A binder at this site on an immunity protein 35 domain-containing protein from Gammaproteobacteria has two chemical jobs. The surface is mostly loops, which present aromatic and aliphatic side chains to be covered, alongside glycine-rich backbone whose polar groups need hydrogen-bond partners if they are buried.

The target sequence was: MNISQARDLVNQYLQVEEKKVNEFGCALPNYVNPNIKLVIDEKHTKTHDFGWVFYFNDKKFIETNNWEYALGGNAPIIVDKARTDLIHTGTAHPIEYYVNNYLKNGDPFKE

The starting binder was a nanobody, numbered here sequentially along its chain: DVQLVESGGGLVQPGGSLRLSCAASESGLRFSIMAWYRQGPGEQRELVAVIYNDGSTNYADSVKGRFTISRDNAKNMVYLLMSNLRPEDTAVYYCNRYFSDPWGQGTQVTVSS

Computed backbone of the complex, before any changes:
Amino acid sequence: MNISQARDLVNQYLQVEEKKVNEFGCALPNYVNPNIKLVIDEKHTKTHDFGWVFYFNDKKFIETNNWEYALGGNAPIIVDKARTDLIHTGTAHPIEYYVNNYLKNGDPFKE
Amino acid sequence: DVQLVESGGGLVQPGGSLRLSCAASESGLRFSIMAWYRQGPGEQRELVAVIYNDGSTNYADSVKGRFTISRDNAKNMVYLLMSNLRPEDTAVYYCNRYFSDPWGQGTQVTVSS
């Protein structure tokens, strides 16, 4: 898998997540769609021997650096060149913690 | 792997007030879009309030005008201020984000005379 294929896989996931985040709270009266667009943060995407670590956020945040648009809880996504699926991480630790766990144990959350 | 910790519940008389707090297990984490849910005895968990990253809020009709969700970004805290409490507000209260974090233990609110 090359970076273009990896980016496409991540973007397919982001389209699904974008719908979920925009629908958050839709069961409440007077709901207004927040119109969030999830995009890859290309400036912070990192290349490794095994593949890539993709960061993402609301397009409004990436384009303006206005922290009012910044999402929290949007954990980076690992893509391994040898795999065909996404490897999710968390936000409680630096990315190196999740990458090292993945490389050691095949699971970003297993120390 | 982030744990959200709810606190501030307790026993209160009808008409009373409580302030619930939601904190992350790790300091410095950003709360952008947050919700409070509650689950009464034998009931399903229900959404009661949402705060969005731009600060806009929305409420279930059953709590509107009595509950206020707020966020303190400097302290990295989310609150639910509950006033004019009623027996039907008795529930375990949970906070959560739109990304699927594990549910915390919640905080019990009991409204009884």

All structures and outcomes below reflect how a predictive model saw the interface, and none was measured in a laboratory.

In the starting complex, the first baseline, the binder's I33, A35, V50 and Y98 gathered around the target's F24, while its L47, V50 and N58 covered the target's L28. The binder's R30, S32 and N53 hydrogen-bonded to backbone in the target's W67 to G72 stretch.

The first design, L29F + N58D + F99N, was predicted to destabilize the complex greatly, and it could not be placed reliably on the target. In CDR3, F99 had lain against the target's F56, G72, G73 and N74, a surface that a small amide would cover poorly. N58D also put a charge beside the target's L28, so the cause could not be narrowed to one mutation.

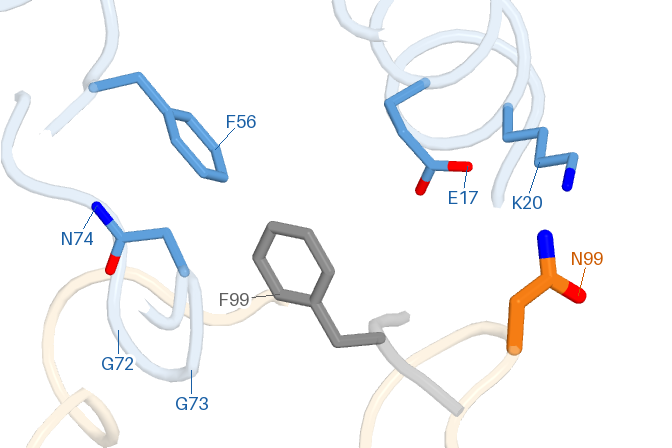
F99N laid onto the earlier pose near the target's F56 and G72 to N74, with the old side chain gray, the new one orange and target residues blue. Throughout, dashed lines are the polar contacts of just the one model drawn; the description keeps to bonds found in a majority of the models.

A35W + N58Y + Y59S was strongly disfavored by the calculation, again leaving the binding geometry uncertain. A35 in CDR1 had touched the target's F24, and N58 in CDR2 had hydrogen-bonded to the backbone of the target's P29, which Y59 only grazed. Two large rings in place of compact side chains may have crowded this region.

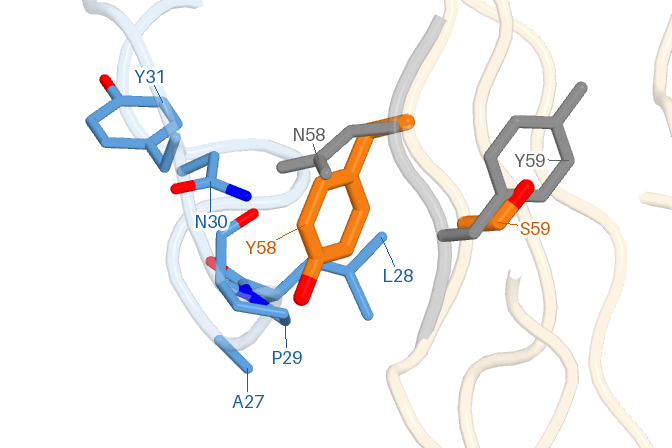
N58Y and Y59S laid onto the earlier pose, beside the target's A27 to Y31.

With A35M + N53D + Y59P, the modelled interaction became much weaker and no dependable arrangement emerged. Methionine added bulk next to the target's F24, aspartate altered the CDR2 residue that bonded to the target's Y69 backbone, and proline constrained the binder's own chain. Any of these could have been responsible.

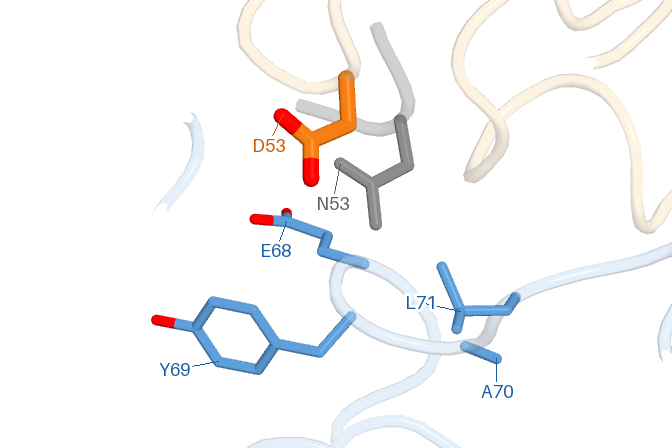
N53D beside the target's E68, Y69, A70 and L71.

G28I + L29F, both in CDR1, was also predicted to destabilize the complex severely, with no trustworthy pose. The old contacts offered little explanation, since G28 had no steady partner and L29 only brushed the target's T91. Losing glycine's flexibility might have changed the loop's shape.

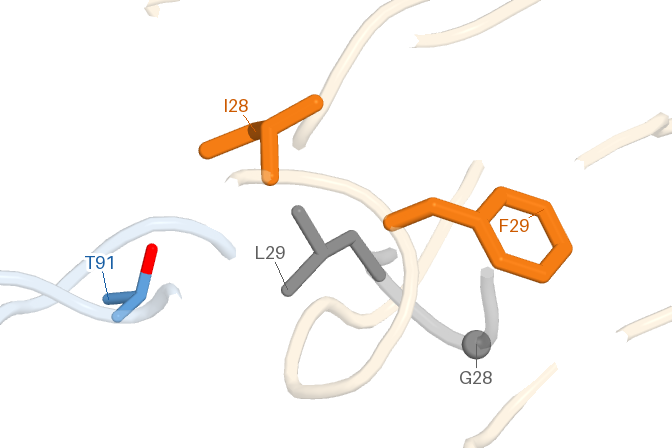
G28I and L29F shown with the target's T91.

The calculation heavily disfavored Y52S and could not settle on a complex. This CDR2 tyrosine had hydrogen-bonded to the backbone of the target's F24 and leaned against its P34. Serine keeps a hydroxyl but has neither the reach nor the ring, which suggested that one or both mattered.

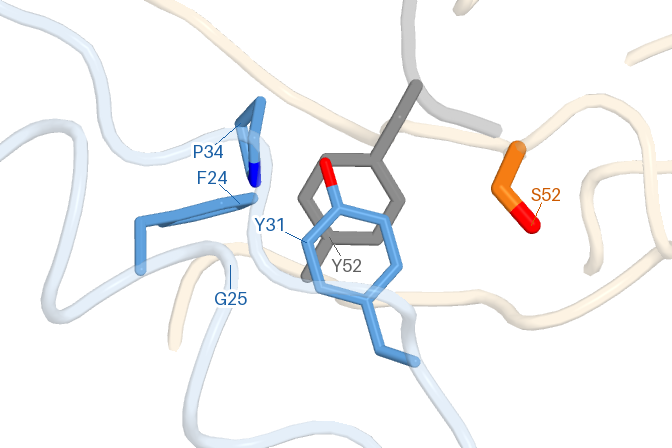
Y52S near the target's F24, G25, Y31 and P34.

N53D on its own made the modelled interaction far weaker, leaving the pose unresolved. Asparagine and aspartate are nearly the same size, but aspartate cannot donate the hydrogen bond that N53 probably gave to the target's Y69 backbone. It also brought negative charge near the target's D58 and E68. This mutation could have been enough to account for the earlier triple that contained it.

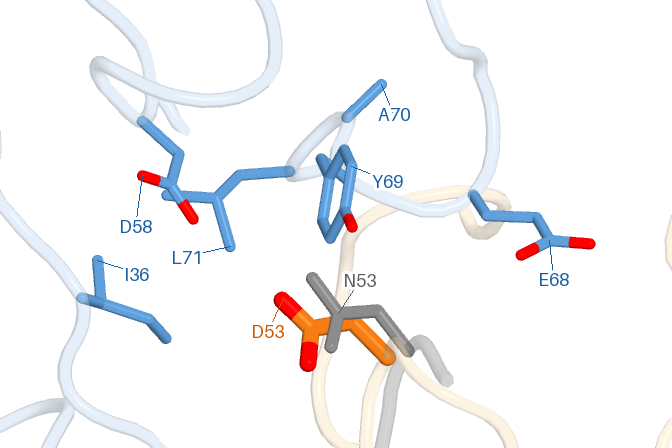
N53D laid onto the earlier pose, with the target's D58 and E68 to L71.

R30V + Y59L + F99N was predicted to be strongly destabilizing, and its placement was unreliable. In CDR1, R30 had hydrogen-bonded to the backbone of the target's W67 and A70, which a valine side chain cannot do. The ring at binder position 99 was removed at the same time, so the two losses could not be separated.

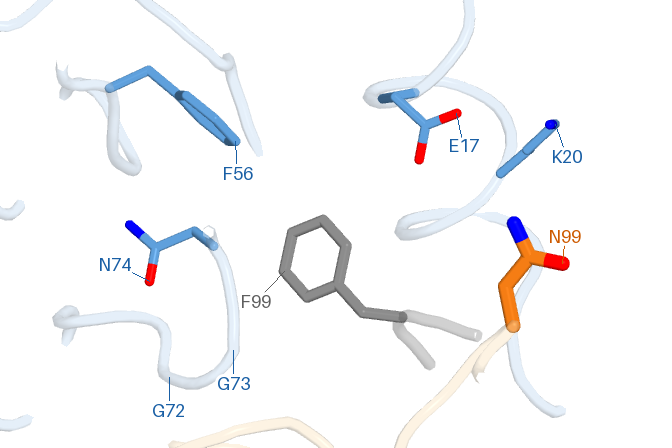
F99N laid onto the earlier pose, among the target's E17, F56 and G72 to N74.

L29F + I33L + N96M was favored by the calculation and became the baseline. In CDR1, I33 had touched only the target's F24, whereas leucine, which branches farther from the backbone, also reached its I36. M96 in CDR3 made light contact with that same F24, where asparagine had no steady partner, and F29 made no lasting contact. Elsewhere, the binder's Y98 and F99 met the target's E17, and its L47 met the target's G25. Fuller hydrophobic cover around the target's F24 was a plausible explanation, though no mutation was isolated.

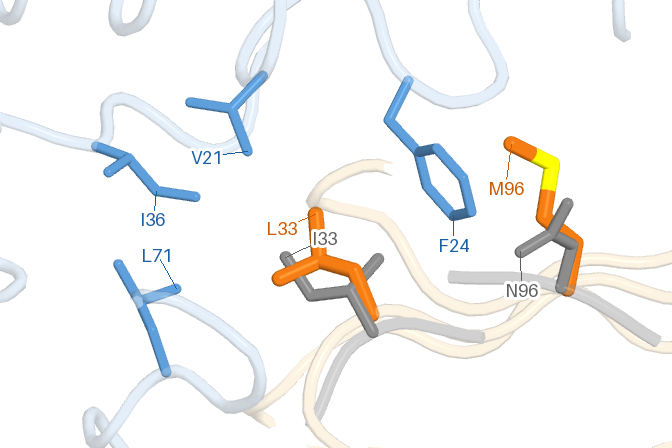
I33L and N96M with the target's V21, F24, I36 and L71.

On this baseline, N58V + Y98T greatly weakened the modelled interaction and yielded no credible pose. The binder's Y98 in CDR3 had stretched across the target's E17, K20, V21 and F24, hydrogen-bonding to E17 and the V21 backbone. Threonine is too short to span that surface, and valine at position 58 has no polar group for the target's P29 backbone.

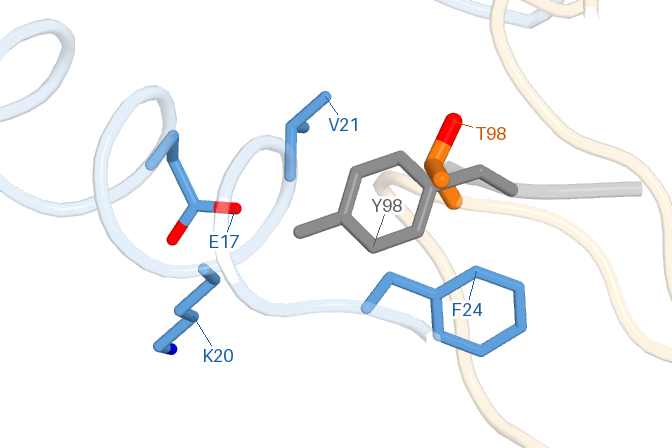
Y98T facing the target's E17, K20, V21 and F24.

F99L was predicted to destabilize the complex sharply, with the binder's position left in doubt. The phenylalanine had contacted the target's E17, F56, L71, G73 and N74. Because leucine is also hydrophobic, the result suggested a need for a broad, flat ring, which can lie closely against glycine backbone and another aromatic.

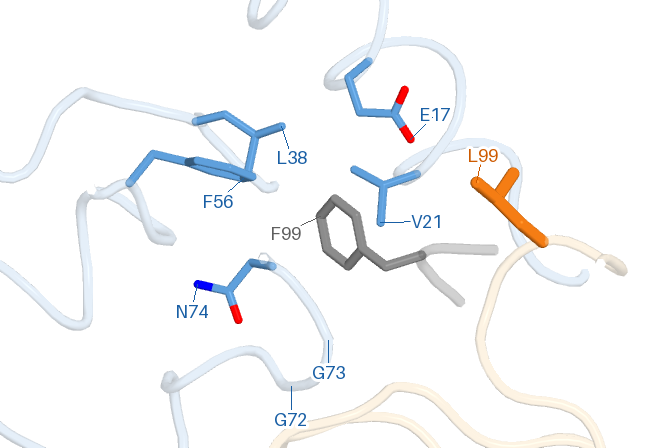
F99L laid onto the earlier pose, near the target's E17, F56 and G72 to N74.

A35Y + F99W was strongly disfavored and gave no well-defined complex. Tryptophan kept an aromatic face toward the target's F56 but enlarged it, while tyrosine replaced a methyl group beside the target's F24. Crowding at either place was possible.

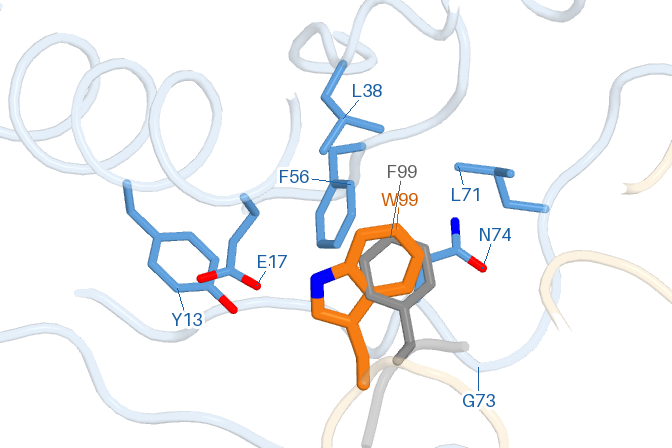
F99W among the target's E17, L38, F56, L71, G73 and N74.

For L33I + Y98S + F99Y, the modelled interaction was much weaker. Restoring the binder's I33 gave up the target's I36, and S98 retained only the target's F24, losing both of the tyrosine's hydrogen bonds. Y99 held the target's F56 and N74 but lost its E17, L71 and G73. A new contact between the binder's R30 and the target's W67 did not make up for these losses.

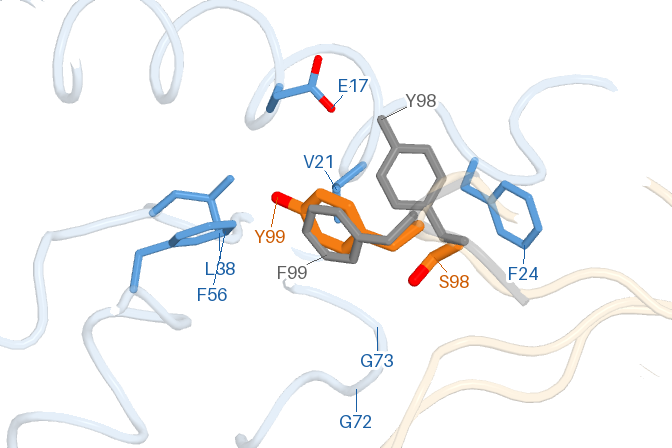
Y98S and F99Y with the target's E17, V21, F24, F56, G72 and G73.

M34T was predicted to stabilize the complex and was carried forward. Methionine and threonine at this CDR1 position both only grazed the target's F24, so the contacts did not explain the gain. Threonine may have better supported the conformation of the neighboring L33 and A35.

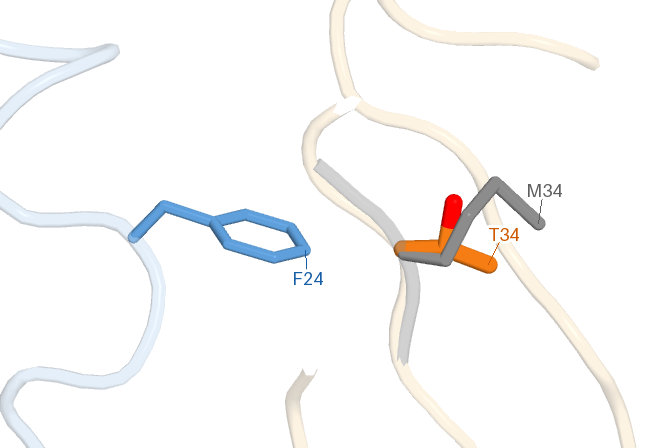
M34T shown with the target's F24.

The calculation strongly disfavored F99T. Of the five target residues that phenylalanine had contacted, threonine kept only a faint touch on G73. The binder also lost the contact from its R97 to the target's G72, and the hydrogen bonds from its N53 to the target's A70 backbone and from its Y98 to the target's E17. The ring therefore seemed to help seat other parts of the interface.

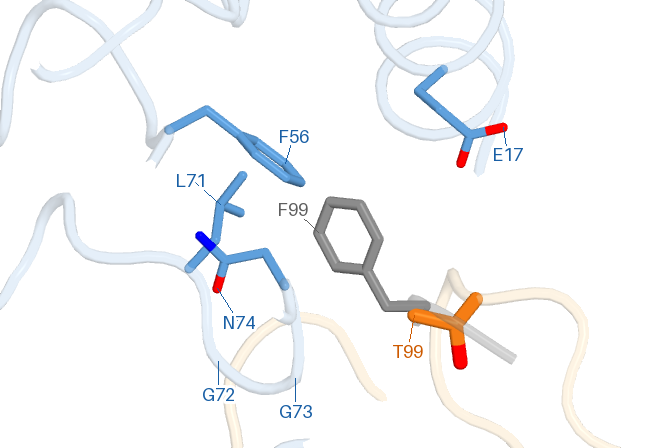
F99T near the target's E17, F56 and L71 to N74.

Y52K + R97I + F99L left the modelled interaction far weaker. K52 lay against the target's Y31 instead of its F24 and P34, I97 left the target's G72 to skim its F24, and L99 kept only the target's G73 and N74. New contacts appeared, including the binder's L33 with the target's V21, but the binder's N53 lost both its bonds to target backbone. F99L had already been heavily disfavored alone, so little could be concluded about the other two mutations.

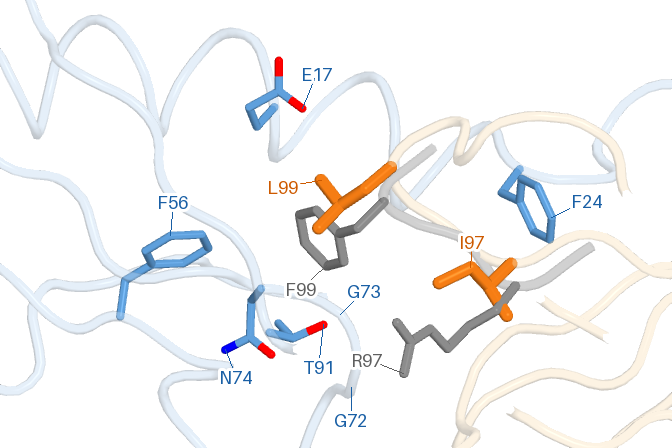
R97I and F99L with the target's F24, F56 and G72 to N74.

D54G + R97T was favored by the calculation and became the next baseline. D54 in CDR2 had sat at the edge of the target's E68, so glycine may have relieved charge repulsion or eased the turn. T97 in CDR3 traded arginine's contact with the target's G72 for a slight one with its F24. The binder's R30, Y52 and N53 gained packing against the target's W67, F24 and Y69, respectively, although N53 lost its bond to the target's A70 and the binder's F99 lost the target's E17. Neither mutation could be credited alone.

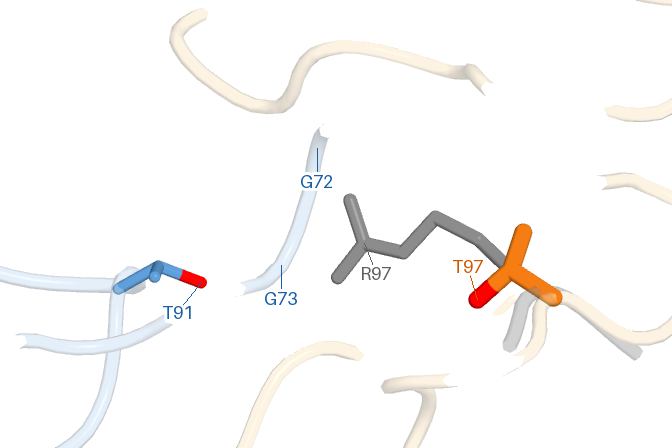
R97T near the target's G72, G73 and T91.

E26V + S32L + N53K was predicted to destabilize the complex greatly, and no pose was convincing. In CDR1, E26 had rested on the target's A92, and S32 had touched its L71 and hydrogen-bonded to its G72 backbone. N53 had bonded to the target's D58 and Y69 backbone. Leucine lacks serine's hydroxyl, and lysine, although complementary in charge to the target's D58, may have been too long for the space.

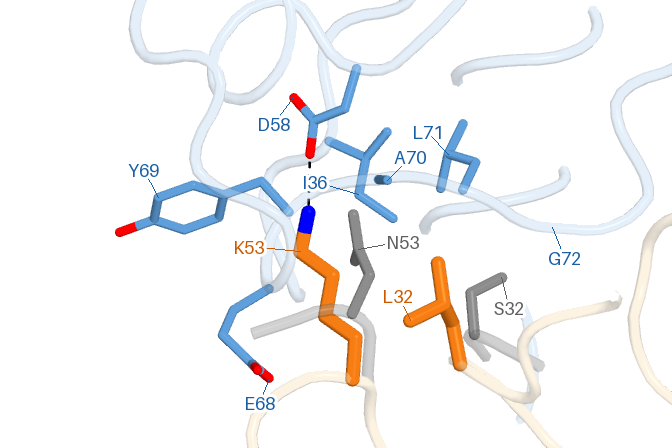
S32L and N53K with the target's D58 and E68 to G72.

S32P + L33I + Y59L was heavily disfavored. P32 touched the target's L71 and G72 but no longer made the hydrogen bond, as proline has neither a hydroxyl nor a backbone NH. I33 kept leucine's three partners, the target's V21, F24 and I36, while L59 only brushed the target's L28. The binder's N58 also lost its bond to the target's P29, and its Y52 and F99 lost packing against the target's F24 and L71, suggesting a wider shift in fit.

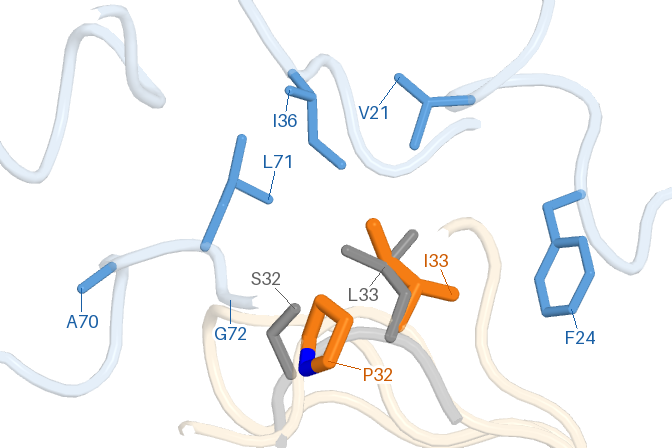
S32P and L33I with the target's V21, F24, I36 and A70 to G72.

The best design overall was therefore the baseline carrying L29F + I33L + M34T + D54G + N96M + R97T. Its modelled interaction was far stronger than that of the start, and its interface was predicted with confidence.

Its sequence was: DVQLVESGGGLVQPGGSLRLSCAASESGFRFSLTAWYRQGPGEQRELVAVIYNGGSTNYADSVKGRFTISRDNAKNMVYLLMSNLRPEDTAVYYCMTYFSDPWGQGTQVTVSS

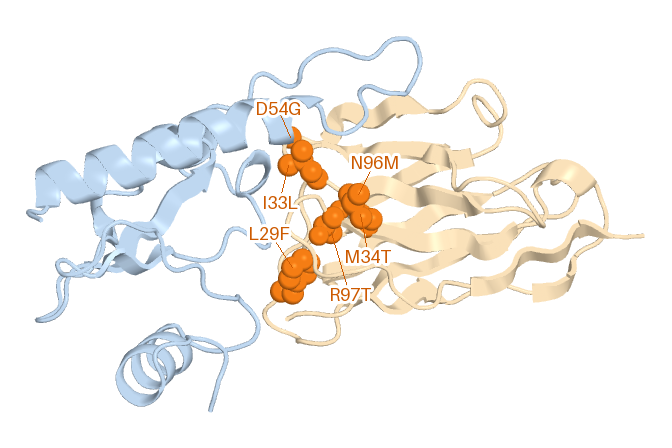
The whole final complex, with the target pale blue, the binder pale orange and side chains that differ from the start as orange spheres.

The predictions favored close hydrophobic cover of the target's F24 and L28, supplied by the binder's L33, A35, L47, V50 and M96. They favored three aromatics on the binder: tyrosine at 52 to reach the target's F24 and P34, tyrosine at 98 to span its E17 to F24, and phenylalanine at 99 against its F56, G73 and N74. Exposed target backbone was best matched by the binder's hydrogen-bonding R30, S32, N53 and N58, although of these only N53 was varied alone. The clearest things to avoid were aspartate at binder position 53, serine at 52 and non-aromatic side chains at 99. Bulk at 35 and shorter side chains at 98 were also disfavored, but only in combination with other mutations.